Designing a minibinder for an AraC effector-binding domain

A helical glutamine stands out at this site, hydrogen-bonding to the starting binder's backbone while nearby side chains rest against it. It belongs to the target, an AraC effector-binding domain-containing protein from Photobacterium.

Target sequence: MQKETLAAGWLAYVEVTGPYGENYKPALQTLFSWAGKKGLEGGQCIFVYLDDVETTSPQDCRTRVGVTVPEGTSTDGVIALMHLPGGEYATLRKQVTDESQYAPYWQQLNQELSAVSSLSIDGERPCFELYHSVDEENDICDTSFCIPVK

Starting minibinder, 67 residues: GLGDEFRMPESAAKILAEMDSMSIEELKERHDAYEQKVEDNGGDQDSDDAVVAAILYAEYAAREAAQ

The predicted pose of the binder on its target:
Amino acid sequence: MQKETLAAGWLAYVEVTGPYGENYKPALQTLFSWAGKKGLEGGQCIFVYLDDVETTSPQDCRTRVGVTVPEGTSTDGVIALMHLPGGEYATLRKQVTDESQYAPYWQQLNQELSAVSSLSIDGERPCFELYHSVDEENDICDTSFCIPVK
Amino acid sequence: GLGDEFRMPESAAKILAEMDSMSIEELKERHDAYEQKVEDNGGDQDSDDAVVAAILYAEYAAREAAQ
Repeated sequence: MQKETLAAGWLAYVEVTGPYGENYKPALQTLFSWAGKKGLEGGQCIFVYLDDVETTSPQDCRTRVGVTVPEGTSTDGVIALMHLPGGEYATLRKQVTDESQYAPYWQQLNQELSAVSSLSIDGERPCFELYHSVDEENDICDTSFCIPVK
Repeated sequence: GLGDEFRMPESAAKILAEMDSMSIEELKERHDAYEQKVEDNGGDQDSDDAVVAAILYAEYAAREAAQ
């Protein structure tokens, strides 16, 4: 685990409601086709998790699957825009090679954060996964798991 | 987390290549046909047909918003 300051940014996204880890493909393919038409393929993919699984039923959980975009980017139709807050985050960076690794890595980050008595989760900002790169040939996602802290 | 969802289905790639030549009415017709395929297959939102339906709907919605 590292503590790092992340810059704020803008995210174009499609929101998916339902159990985390499920039914992302139509939303992601919609987002990627939109980004391609806008000439925005250079942005980073970010998955924002809006709801706490311990207090929210799986069917009500919201994921925003998005790509970073320049300030001033316009969106329409099913694509929405959000400001992703900057500030202090507890982060874990991993080479994800299989979907089953996401839950254990989130558990690892939460366990490591809970051991640091000087830090607490900032409930005013969302958790997210930041994709530094996606190696499609080898199915490797270079991923930072990010919990906002104060 | 991101799995293989970054892999575009071949049927979706074909629709994207054709989409600029479709009218708004054709977009709706094609979307409705793919939605029916998804319903006929039990509503599977991980299917290639669900991806195609989503791409067609997004273009339809964007053109409606621009009117």

The glutamine is target Q29. The binder's N-terminal loop runs past it toward hydrophobic residues on the target's strands, and binder helix 3 lies along the helix that carries it. Each variant is made from the working design, the best so far, and compared with it. All structures and binding changes here are model predictions, not measurements.

Variant 1. G1D/E59N changes the binder's first residue, whose backbone hydrogen-bonds to target Y49, and a helix 3 glutamate that forms a salt bridge with target K37. Computed binding goes down sharply, and no reliable pose emerges. Asparagine cannot preserve the charge pair, and aspartate adds bulk and charge at the tip, so either edit could be responsible.

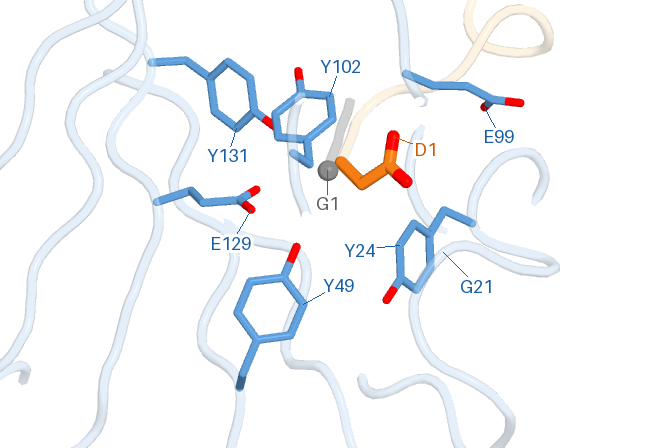
G1D near target Y49, E99 and E129, with the old side chain gray, the new one orange and target residues blue. These views use one predicted model apiece and draw its polar contacts as dashes; the text follows the consensus of the predictions, so the two can differ.

Variant 2. A61P replaces a helix 3 alanine that grazes target G77 and V78. The edit is predicted to destabilize the complex. The proline makes no consistent contact with the target and, lacking a backbone amide hydrogen, probably disturbs the helix.

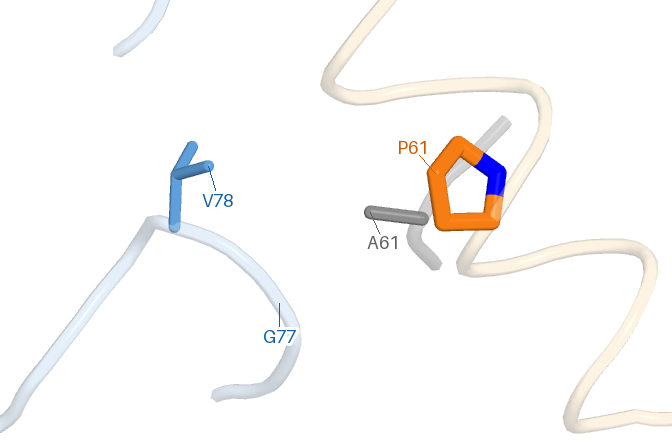
A61P beside target G77 and V78.

Variant 3. M8V/A62R alters a loop methionine resting on target Q29 and a helix 3 alanine just within reach of target D76 and G77. Computed binding falls steeply, leaving the binder's placement uncertain. The shorter valine may lose Q29, or arginine may crowd the interface edge, but the effects cannot be separated.

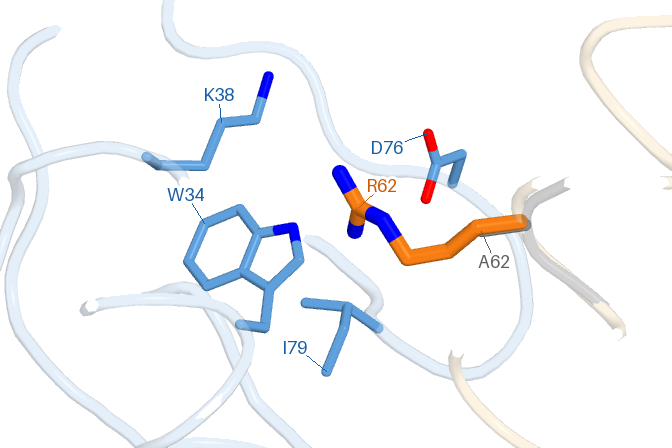
A62R, overlaid on the earlier pose, near target W34, K38 and D76.

Variant 4. Q45Y/I55E edits a loop glutamine lying against target N23 and a helix 3 isoleucine that skims target Q29, T30 and S33. The pair is predicted to destabilize the complex greatly, with no dependable pose. Partly burying a charge at binder position 55 could be costly, though the tyrosine may also contribute.

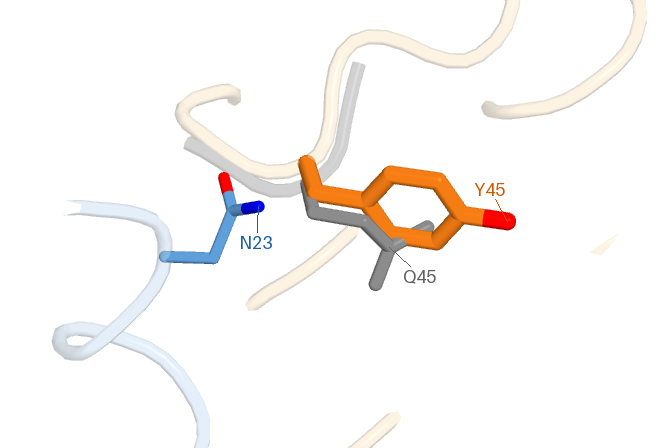
Q45Y, overlaid on the earlier pose, beside target N23.

Variant 5. E5R/A62Y reverses the charge of a loop residue that touches target Y24, K25 and L28 and sits near the acidic E99. It also enlarges the alanine beside target D76. Computed binding is essentially unchanged, and neither edit is kept. Binder R5 retains the packing without the like-charge pairing, and Y62 meets target D76. However, binder G1 loses its bond to target Y49 and binder L2 shifts, so gains and losses may cancel.

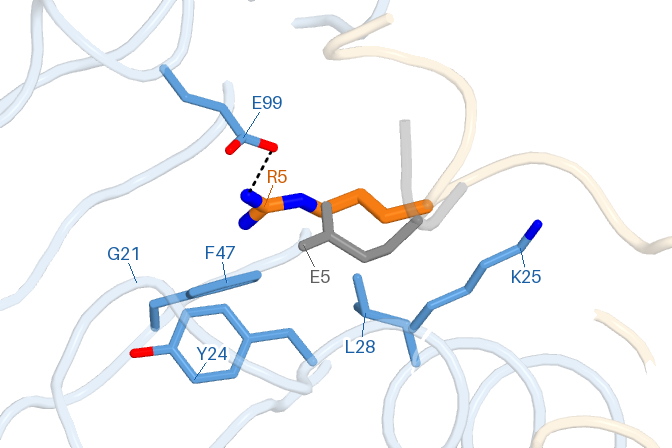
E5R among target Y24, K25, L28 and E99.

Variant 6. I55F puts an aromatic ring where helix 3 lightly brushes target Q29, T30 and S33. Computed binding goes far down, and the model finds no convincing arrangement. The space between the helices is plausibly too tight for a rigid ring.

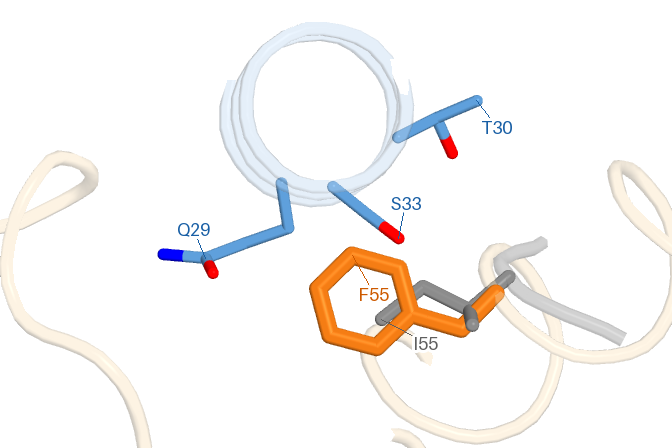
I55F facing target Q29, T30 and S33.

Variant 7. L2N/P9H changes two loop residues: the leucine nestles among target F47, Y131, V134 and C141, and the proline leans on target K25 and Q29. The variant is predicted to destabilize the complex severely and has no trustworthy pose. Polar asparagine seems a poor match for that hydrophobic pocket, and removing proline may also loosen the loop.

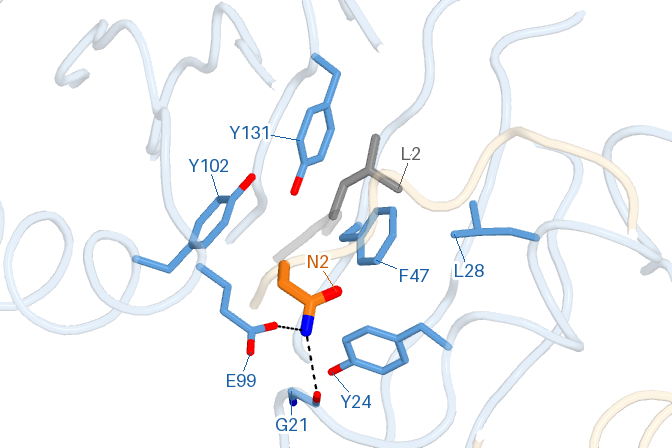
L2N near target F47, Y102 and Y131.

Variant 8. L2F/A58W enlarges the same leucine and a helix 3 alanine in glancing contact with target T30 and V78. Computed binding drops heavily, and the binder cannot be placed with confidence. Tryptophan may overfill the space beside the helix, so phenylalanine cannot be judged separately.

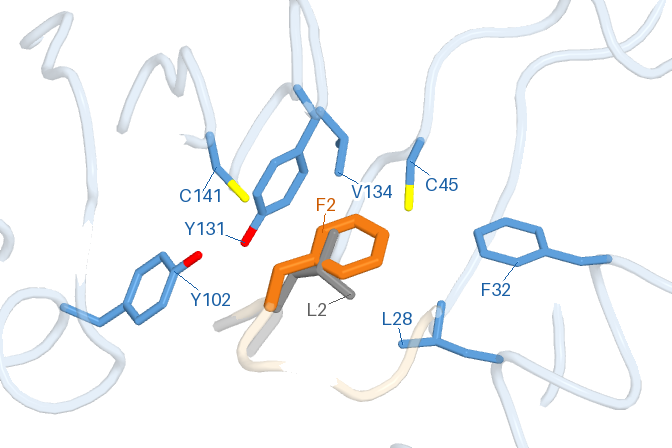
L2F among target L28, F32, Y131 and V134.

Variant 9. L16Y replaces the helix 1 leucine that sits against target S33. A large destabilization of the complex is predicted, without a well-defined pose. Tyrosine might crowd the target or upset the binder's own packing, but there are no contacts to settle the matter.

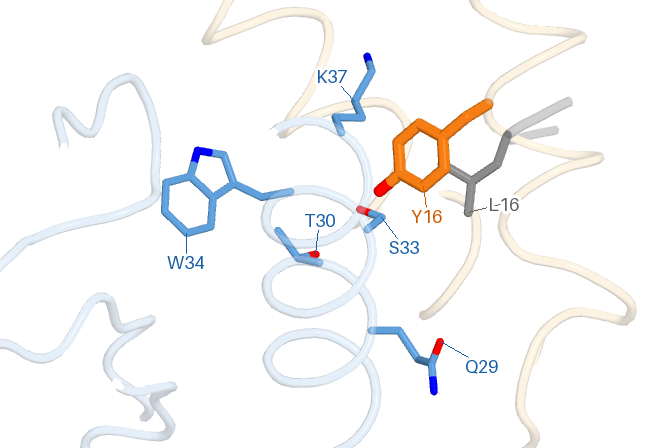
L16Y, overlaid on the earlier pose, near target S33, W34 and K37.

Variant 10. L2P changes only the pocket leucine, whose backbone also hydrogen-bonds to target Y102 and Y131. Computed binding goes up, and this becomes the working design. Binder P2 lies against target V96, T97, D98, E99, D139 and C141, while binder F6 now fills the hydrophobic pocket. The backbone of binder G3 bonds to target D139, and binder D4 trades its closeness to target E99 for a salt bridge with target K25. Proline restricts the backbone and probably favors this rearranged loop, with its better-matched charges.

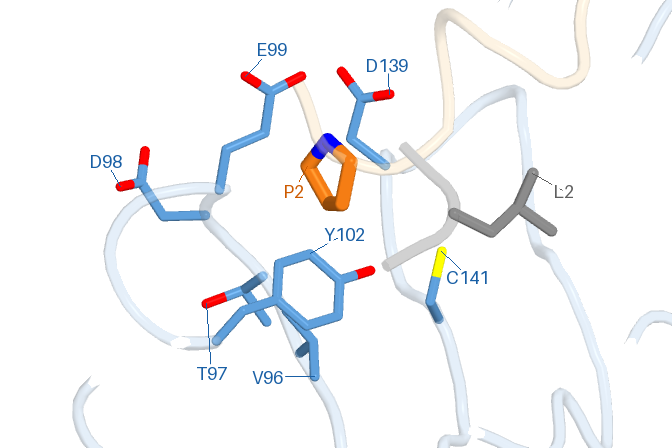
L2P, with the old binder overlaid on the new pose, near target V96, T97, D98 and D139.

Variant 11. G3K/D4Y replaces the loop glycine bonded to target D139 and the aspartate paired with target K25. Together the edits are predicted to destabilize the complex strongly. Binder K3 touches target E99 and Y4 lies on target Y24, K25 and L28, but binder P2 leaves target V96, T97 and D98. New bonds elsewhere apparently cannot repay the loss of the loop's previous anchors.

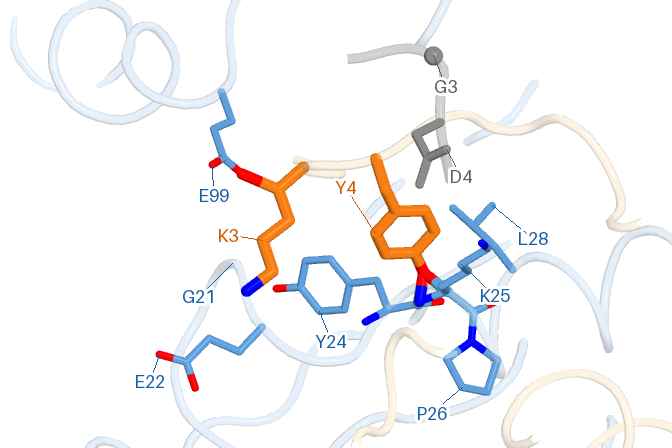
G3K/D4Y, with the old binder overlaid on the new pose, near target Y24, K25 and E99.

Variant 12. G3R/R7S changes that glycine along with a loop arginine that forms a salt bridge with target D139 and hydrogen-bonds to target Q29 and E136. Computed binding holds roughly steady, so the working design stays. Binder R3 reaches among target Y24, F47, Y102 and Y131 and pairs with E129, while binder S7 hydrogen-bonds to target E136. These contacts may offset the lost bonds to D139.

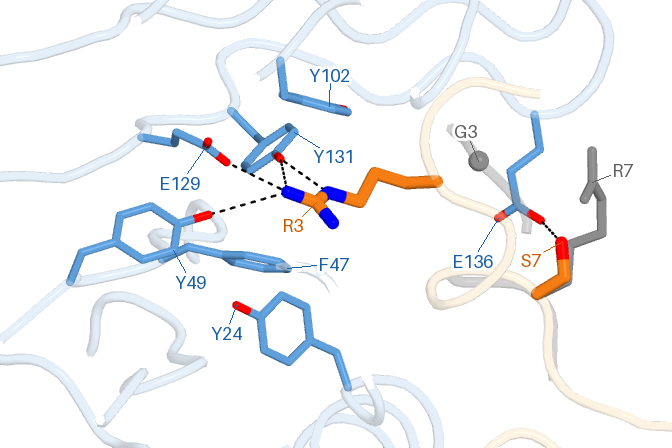
G3R/R7S with target Y102, E129, Y131 and E136.

Variant 13. F6M edits the loop phenylalanine surrounded by target L28, F32, C45, F47, Y131, V134 and E136. Computed binding goes down by a wide margin. Of those neighbors, methionine keeps only F32, V134 and E136, and binder P2 slips off target V96, T97 and D98. A broad, rigid ring seems to fill the pocket and position the loop better than a slender, flexible chain.

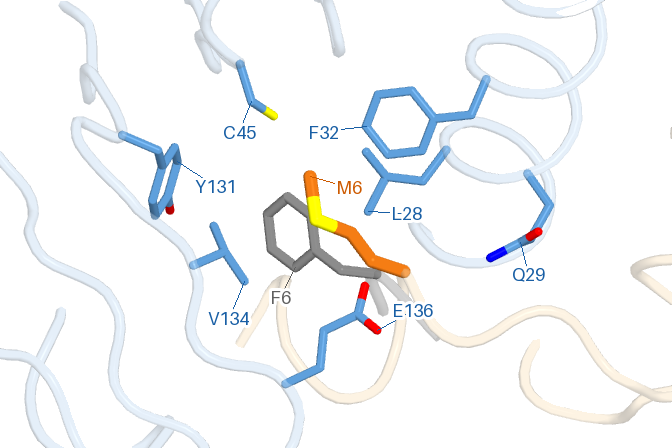
F6M among target L28, F32, Y131 and V134.

Variant 14. D4W/F6V exchanges the aspartate paired with target K25 for a large aromatic and the pocket ring for a small branched side chain. The predicted complex is greatly destabilized and has no clear geometry. Losing the salt bridge and underfilling the pocket could both contribute.

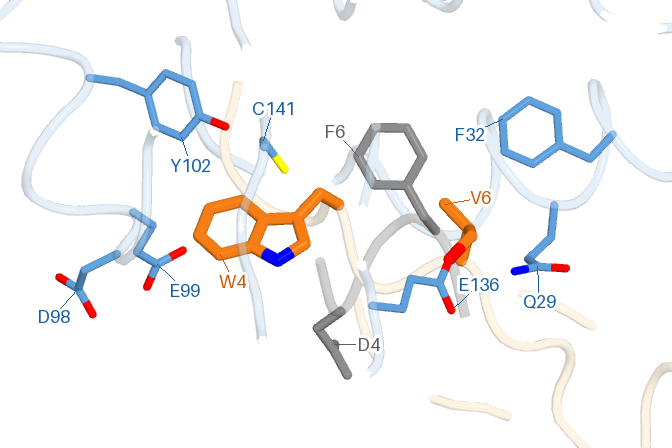
D4W/F6V near target F32, E99, Y102 and E136.

Variant 15. D4G/V51L removes the same acidic side chain and lengthens a helix 3 valine seated on target K25, P26 and Q29. Computed binding plunges, and no pose is credible. Glycine gives up the charge pair and adds flexibility, while leucine may push the helices apart; either could explain the result.

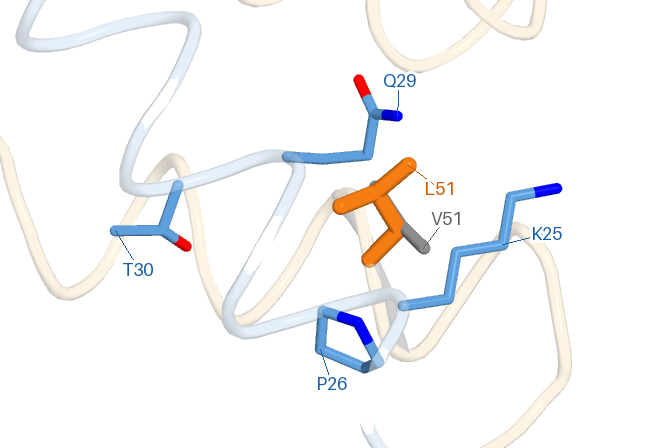
V51L, overlaid on the earlier pose, against target K25, P26 and Q29.

Variant 16. Q45L/A61V changes the loop glutamine on target N23 and the helix 3 alanine at the fringe of target G77 and V78. The pair is predicted to stabilize the complex, and both edits join L2P in the working design. Binder L45 stays on N23, V61 fits against G77 and V78, and binder D46 gains hydrogen bonds to the backbone of target Y24 and K25. Valine may close a small gap and leucine may reposition its loop, though neither effect is isolated.

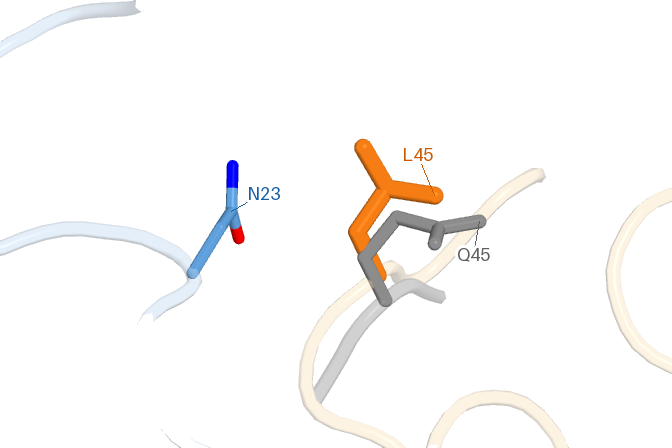
Q45L beside target N23.

Variant 17. E5I/I55L replaces the loop glutamate, which now touches target Y24 and remains near target E99, and the helix 3 isoleucine, now against target Q29. Computed binding rises, and both edits are kept. Binder I5 contacts target K25, L28 and F47 and preserves its backbone bond to Q29, although binder F6 loses F47. Binder L55 settles on target T30. Swapping a repelled charge for hydrophobic packing probably helps, but the leucine may share the credit.

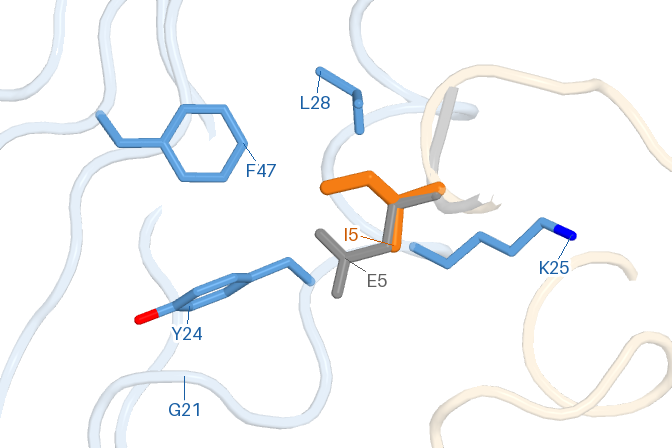
E5I among target Y24, K25, L28 and F47.

The best design overall is L2P/E5I/Q45L/I55L/A61V, with a confidently modelled interface and computed binding far above that of the start.

Final sequence: GPGDIFRMPESAAKILAEMDSMSIEELKERHDAYEQKVEDNGGDLDSDDAVVAALLYAEYVAREAAQ

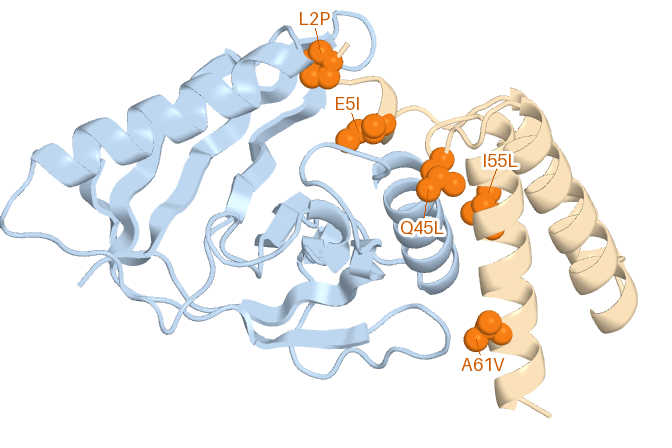
The whole final complex, with the target pale blue, the binder pale orange and side chains that differ from the start as orange spheres.

The predictions favor a binder anchored by its N-terminal loop. That means proline at position 2 against target V96, T97 and D98, aspartate at 4 paired with target K25, a branched hydrophobic residue at 5, and phenylalanine at 6 in the pocket lined by target L28, F32, C45, Y131 and V134. The loop's backbone bonds to target Q29, while binder G3 and R7 hold target D139. Single edits support the choices at 2 and 6, whereas those at 4 and 5 rest on paired edits.

Elsewhere, the predictions favor modest aliphatic side chains, with leucine at binder positions 16, 45 and 55 and valine at 51 and 61, alongside a glutamate at 59 facing target K37. They argue against proline at 61 within the helix, aromatic rings at 16 or 55, and giving up the ring at 6. Less conclusively, they also disfavor removing the acids that pair with the target's lysines.